The target is the putative transcriptional regulatory protein pdtaR from Planctomycetota.

Target sequence: MKRSLRIVIADDEADIRQGFRRLLCKLGCEVVGEAENGRDLIALCAAERPDLVITDVRMPEMSGIEAAKAISKNSAIPVIVVSSYERPDVEDCDFITDFLLKPICITELRAAISKAYDGAF

Starting minibinder sequence: SLKEKVKRKALKVIREYGVKPEDVKVVVRIAPGGEIAVLVSIKNPDKIPSEENEKRMYERIRQVRKEGEREFAERERAANQ

Predicted structure:
């Protein structure tokens, strides 16, 4: 029997996080933590040990890319990056499995999660 | 303003796909370099269109964003004359 994927999300916009919670719940995933910045994202990943991270690029204090790099040094947690703007200039980030442009539909999110976590659905 | 114009166009697309304004929040941001973000949050999951229509709707909203970015560039060129 498959368990729900445990996901941490990071975005500095509360309404966007609410939208992600709703989409992820509809996909049968569990949001175990929400961060508004990269530092909180790192702390949540250490505390919650999620199966997957979904993070925005531009957040206060520390970007999602910087946070993902820090997380990748201590774990194999895959990261999906979402962006409000065209694809960011990101290099040599094999721990980032997909880049999605907001707004994101459920079909795109399902595909990105399936790519990031084998056996997710 | 350009922000308001982009927001109105995005809301027009959303309504064409059957989502009423009270069921959605749209935020438009313009970065200093002229990149435009259109953030869409549908408040009630029962009001989200079919998967295919949601994809089509967001594709059209991305076109609105790109049109807005082109208009920003045109206005910036005019202002720098």
């Amino acid at each position: 029997m498959k368990r729900s994927l445990r996901i941490v999300i990071a975005d500095d916009e509360a309404d966007i996080r609410q939208g992600f919670r709703r989409l992820l719940c509809k996909l049968g995933c569990e949001v175990v933590g929400e961060a508004e910045n990269g530092r909180d994202l790192i702390a949540l990943c250490a505390a919650e040990r999620p199966d997957l991270v979904i993070t925005d690029v531009r957040m206060p204090e520390m970007s999602g890319i910087e946070a993902a790099k820090a997380i990748s040094k201590n774990s194999a947690i895959p990261v999906i990056v979402v962006s409000s703007y065209e694809r960011p200039d990101v290099e040599d980030c094999d721990f980032i499995t997909d880049f999605l442009l907001k707004p994101i539909c459920i079909t795109e999110l399902r595909a990105a999660i399936s790519k990031a976590y084998d056996g997710a659905f | 303003s350009l922000k308001e114009k982009v927001k109105r166009k995005a809301l027009k697309v959303i309504r064409e796909y059957g989502v009423k304004p009270e069921d959605v929040k749209v935020v438009v941001r313009i970065a200093p370099g002229g990149e435009i973000a259109v953030l869409v949050s549908i408040k009630n999951p029962d009001k989200i269109p079919s998967e295919e229509n949601e994809k089509r709707m967001y594709e059209r909203i991305r076109q609105v964003r790109k049109e807005g970015e082109r208009e920003f560039a045109e206005r910036e060129r005019a202002a720098n004359q």

All structures and outcomes described here are computed predictions, and none has been measured.

The first candidate changes V to Y at position 38 and S to H at position 41, both in the binder's second strand. V38 grazes the target's K102 and P103, and S41 its D15. Compared with the starting design, the pair produces looser predicted binding and no reliable pose. Either larger side chain may crowd the interface, and the starting design remains the current lead.

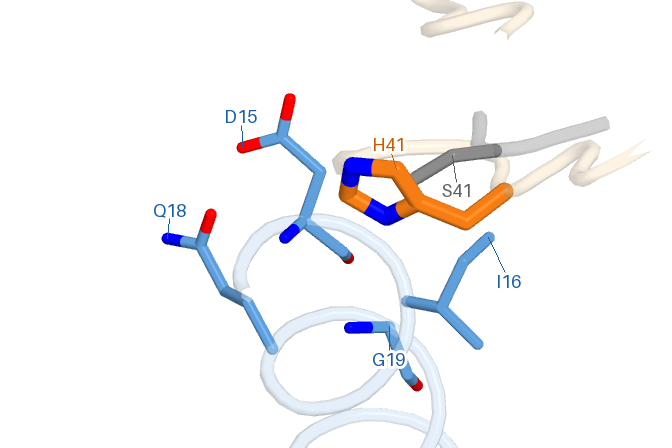
S to H at position 41, with the old side chain in gray, the new one in orange and target D15, I16, Q18 and G19 in blue. Throughout, dashed lines are the polar contacts of just the one model drawn; only those that persist from model to model count as bonds in the text.

In the binder's second helix, E to M at position 54 replaces a glutamate that rests against target C105 and hydrogen-bonds to the backbone of I106. Predicted affinity falls relative to the current lead. The binder's placement becomes uncertain, plausibly because methionine cannot sustain that hydrogen bond.

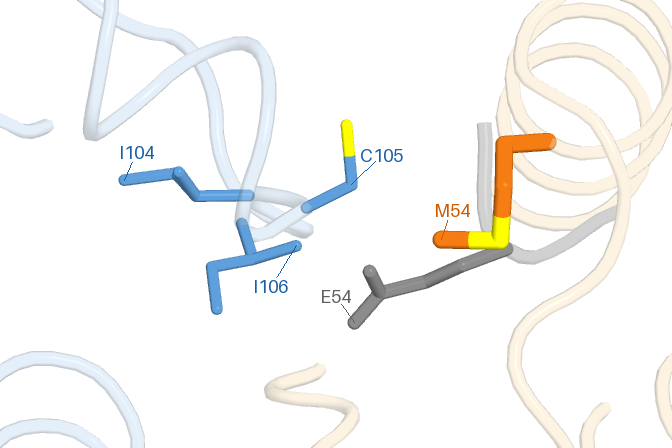
E to M at position 54, beside target I104, C105 and I106.

A to V at position 37 enlarges a second-strand residue nestled against target S84 and Y85. It makes for a worse binder in the model, with no dependable pose. A branched side chain may not fit where the methyl group sits.

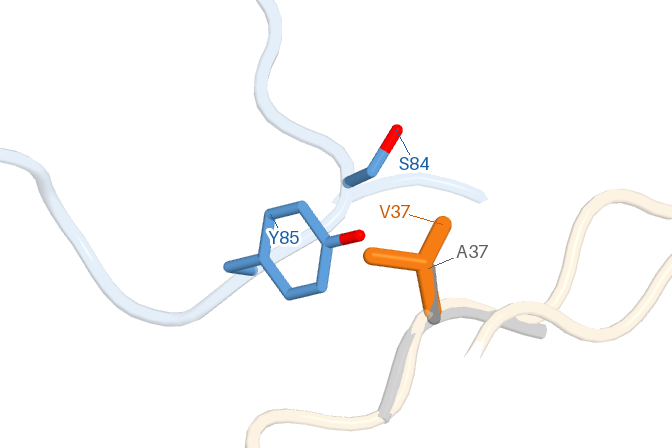
A to V at position 37, overlaid on the earlier pose with target S84 and Y85.

The next candidate combines V to Y at position 40 with R to M at position 62. The strand valine touches target P103, while the helix arginine hydrogen-bonds to the target backbone at L101 and P103 and pairs with E108. The computed strength of binding shrinks, and the new contacts are unresolved. Added bulk, lost polar bonds or both could be responsible.

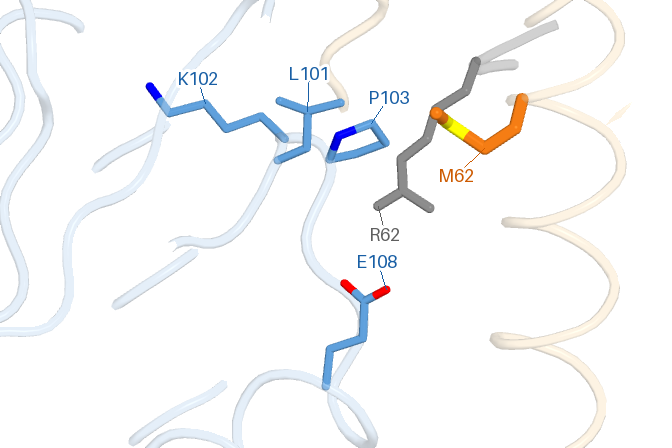
R to M at position 62, near target L101, K102, P103 and E108.

K to D at position 55 reverses the charge of a second-helix residue that only brushes target C105. As a result, predicted affinity decreases, and no clear pose emerges. So faint a contact does not explain the loss.

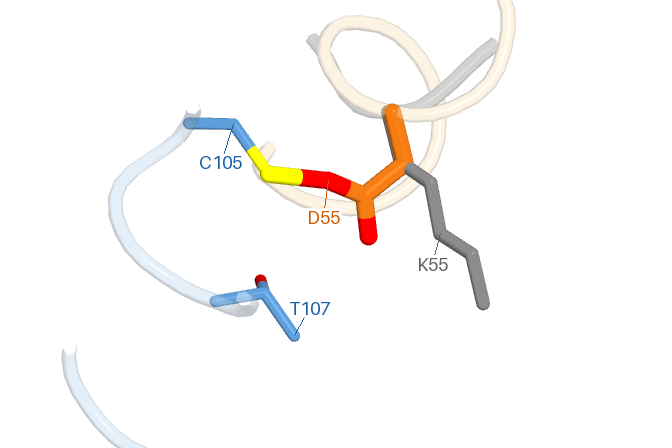
K to D at position 55, with target C105 and T107.

V to P at position 40 revisits the strand valine that touches target P103, this time alone. Computationally, this candidate binds favorably compared with the current lead and takes its place. Proline keeps the P103 contact. Elsewhere, binder R29 gains a salt bridge to target D12 and binder L39 settles against target S84 and K102, while binder E51 loses its bridge to target R110. Proline restricts backbone rotation and may hold the strand in a shape that presents its neighbors better.

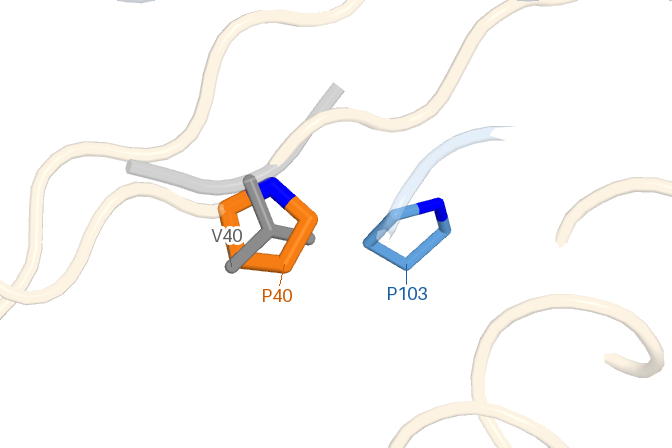
V to P at position 40, next to target P103.

Y to R at position 58 removes a second-helix ring that lies across the target loop of P103, I104 and C105. The substitution produces far looser predicted binding than the current lead, without a trustworthy pose. A flexible, charged chain probably covers this largely nonpolar patch poorly.

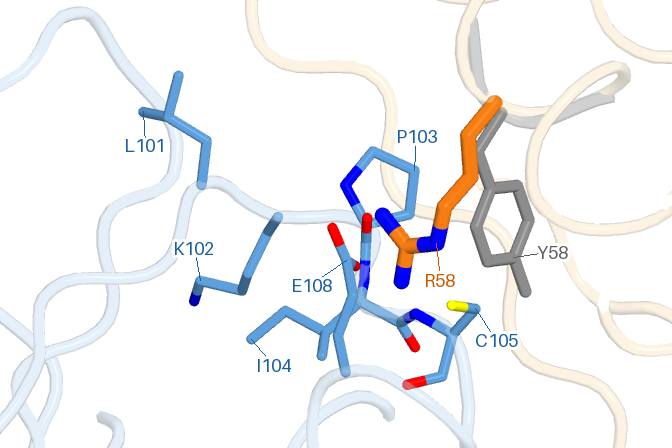
Y to R at position 58, overlaid on the earlier pose with target L101 through C105 and E108.

A to N at position 37 puts an amide in place of the methyl group facing target S84 and Y85. Modelled affinity falls steeply, and the binder has no settled position. Since nonpolar valine and polar asparagine both do worse than alanine, size is the likelier obstacle.

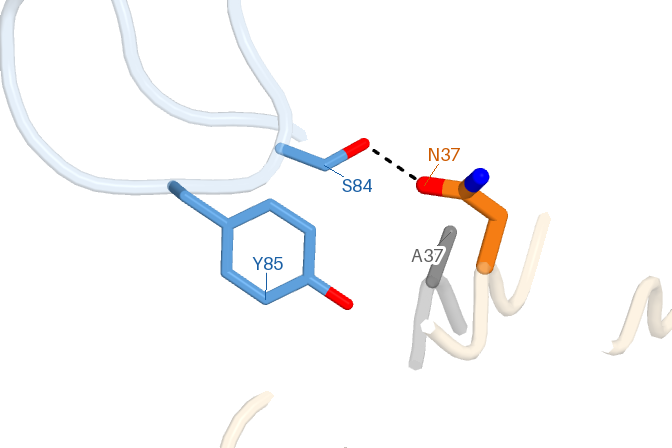
A to N at position 37, beside target S84 and Y85.

Two acids in a binder loop are neutralized together, by D to Q at position 46 and E to Q at position 51. D46 forms a salt bridge with target K26, whereas E51 scarcely reaches target T107. The pair makes for a much worse predicted binder, with uncertain contacts. Loss of the K26 bridge is a reasonable suspect, although neither substitution is tested alone.

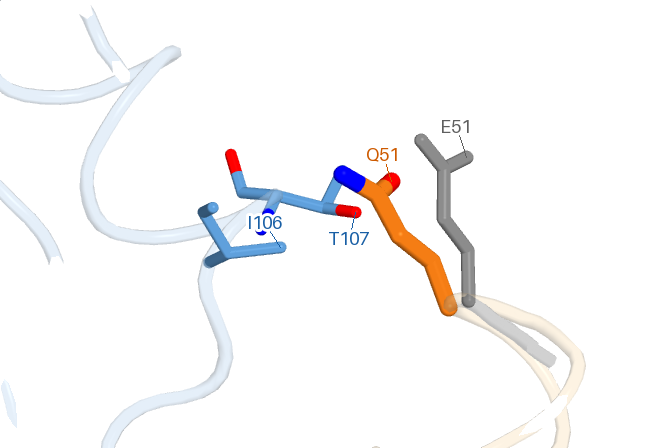
E to Q at position 51, overlaid on the earlier pose with target I106 and T107.

Y to Q at position 58 exchanges the ring covering target P103, I104 and C105 for a neutral amide. The expected strength of binding shrinks sharply, and no convincing pose remains. With both glutamine and arginine disfavored, the common cause appears to be the loss of tyrosine's broad aromatic face.

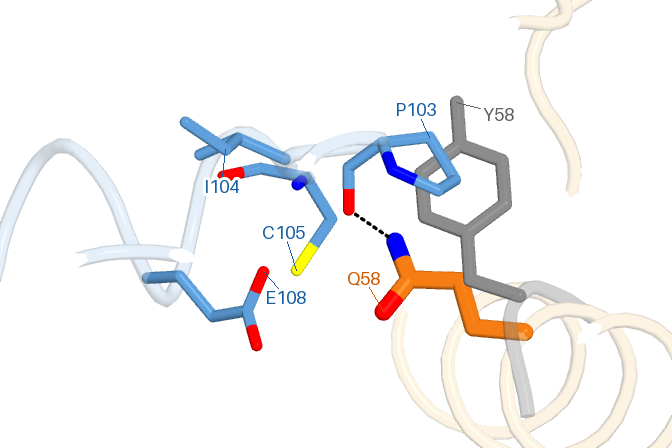
Y to Q at position 58, near target P103, I104, C105 and E108.

In the binder's first strand, R to V at position 29 removes an arginine that forms salt bridges with target D12 and E13. Predicted affinity decreases greatly as a result, and the complex is poorly defined. Valine has neither the reach nor the charge to engage this acidic loop, which probably accounts for the loss.

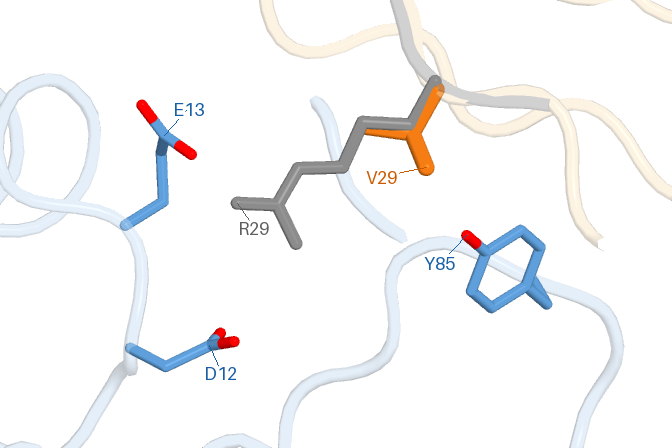
R to V at position 29, overlaid on the earlier pose with target D12, E13 and Y85.

L to E at position 39 introduces an acid where a second-strand leucine lies against target I16, S84 and K102. In the computation, this candidate binds far more favorably and becomes the current lead. Glutamate preserves those contacts and adds a hydrogen bond to S84 and a salt bridge to K102, while binder V27 now meets target I16. The new polar bonds seem to outweigh any repulsion from the target's nearby D11. A site that accommodates leucine can thus prefer a charged group when polar partners are within reach.

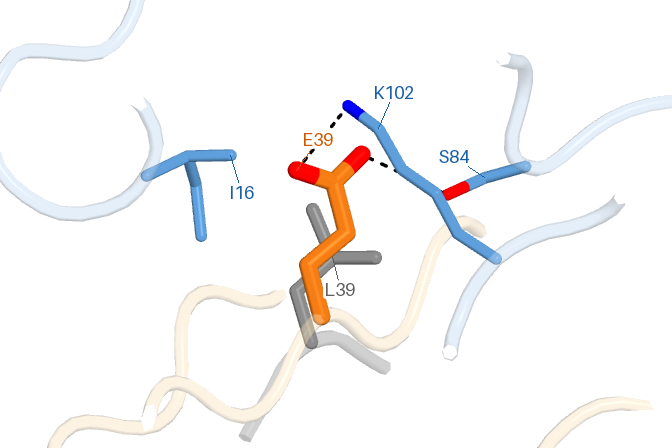
L to E at position 39, among target I16, S84 and K102.

P to L at position 45 alters a binder loop residue that leans on R22, L23 and K26 of a target helix. It produces roughly equivalent predicted binding and is not carried forward. Leucine touches the same residues, and binder S41 gains a hydrogen bond to the backbone of target G19. Either nonpolar side chain apparently serves here.

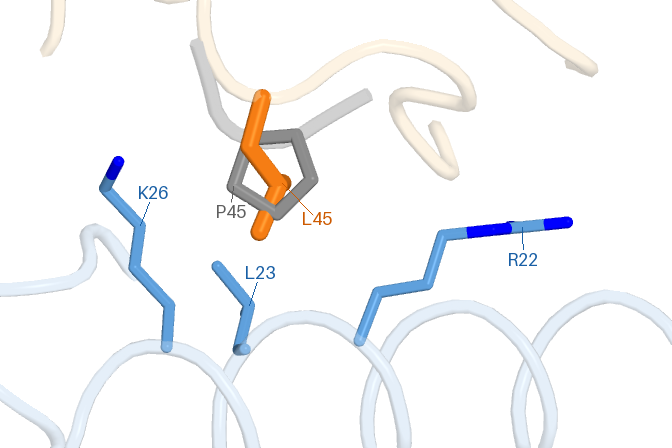
P to L at position 45, with target R22, L23 and K26.

P to E at position 45 offers a carboxylate to the same target residues, R22, L23 and K26. Predicted affinity falls far below that of the current lead. Glutamate keeps only the R22 contact. Binder V27 parts from target E13 and I16, and binder R29 from target D12, although binder A31 gains target Y85 and binder E51 gains target I106 and R110. Despite its positive charges, this helix seems to favor nonpolar packing at this spot, and losing it may shift the whole binder.

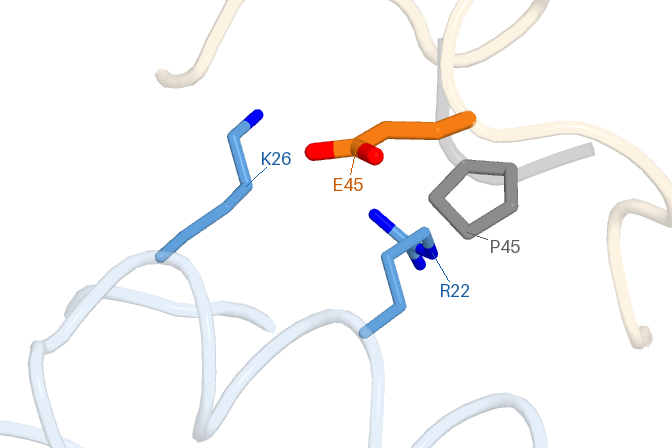
P to E at position 45, with the old binder overlaid on the new pose beside target R22 and K26.

E to Q at position 54 keeps the shape, but not the charge, of the residue that touches target C105 and bonds to the I106 backbone. It makes for a far worse binder in the prediction, with no reliable placement. Taken with the methionine result, this points to the carboxylate itself, which accepts a backbone hydrogen bond more strongly than an amide does.

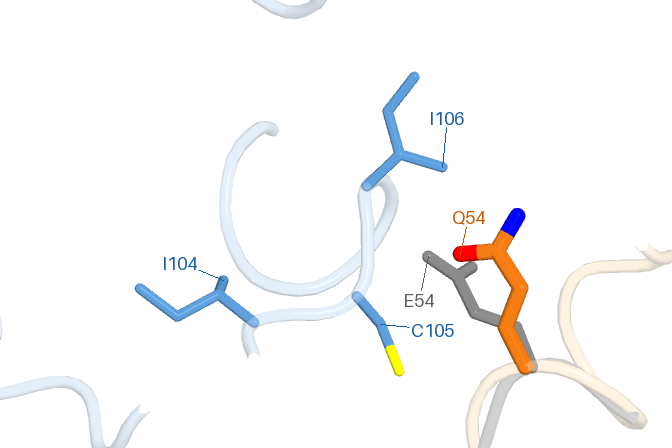
E to Q at position 54, overlaid on the earlier pose with target I104, C105 and I106.

Another candidate pairs S to A at position 41 with E to D at position 51. In the current lead, the serine hydrogen-bonds to the backbone of target D15, and the glutamate rests on target T107. The predicted strength of binding grows, and both substitutions are kept. Alanine fits against target D15 and I16, while aspartate makes no lasting target contact. Binder I42 takes over from binder K43 in making a backbone hydrogen bond to target R22, and also touches target L23. A closer seating of the strand may explain the gain, but neither substitution can be credited alone.

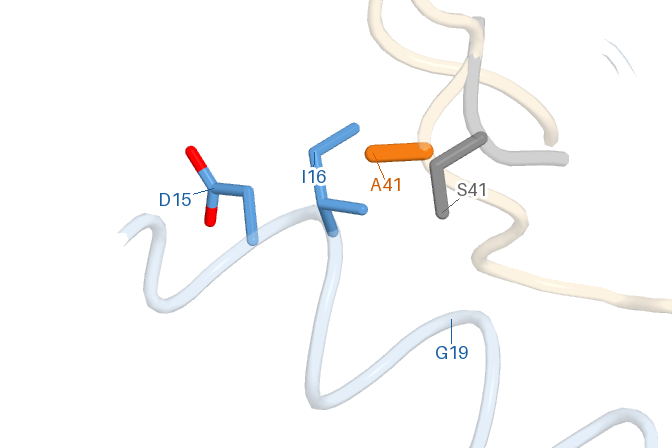
S to A at position 41, near target D15, I16 and G19.

The best design overall carries V to P at position 40, L to E at position 39, S to A at position 41 and E to D at position 51. Its interface is modelled with confidence, and it is predicted to bind far better than the starting design.

Its sequence: SLKEKVKRKALKVIREYGVKPEDVKVVVRIAPGGEIAVEPAIKNPDKIPSDENEKRMYERIRQVRKEGEREFAERERAANQ

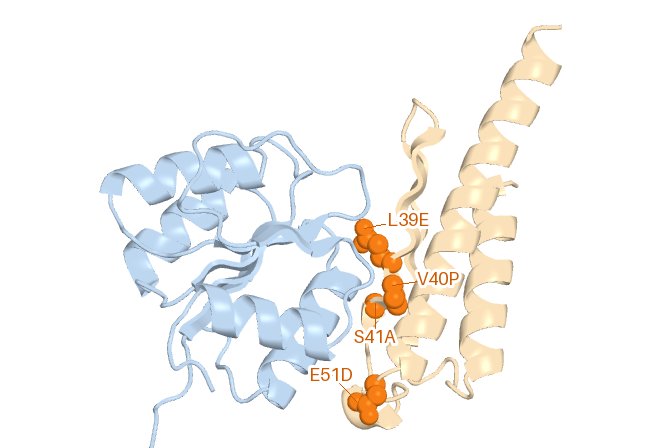
The whole final complex, with the target in pale blue, the binder in pale orange and side chains that differ from the start as orange spheres.

For this target, the predictions favor a binder whose strands supply well-placed charges: glutamate at position 39 for target S84 and K102, and arginine at position 29 for the acidic loop around target D12. Beside these, they favor a small alanine at position 37 against target Y85 and proline at position 40 against target P103. Alanine at position 41 and aspartate at position 51 are supported only as a pair. From the binder's second helix, they favor tyrosine at position 58 over target P103 to C105, and glutamate at position 54 for the target's I106 backbone. In the binder's loop, position 45 suits a nonpolar proline or leucine, and position 46 probably benefits from an acid facing target K26.

The predictions argue against enlarging position 37, removing the ring at 58, neutralizing 29 or 54, and placing an acid at 45 or 55.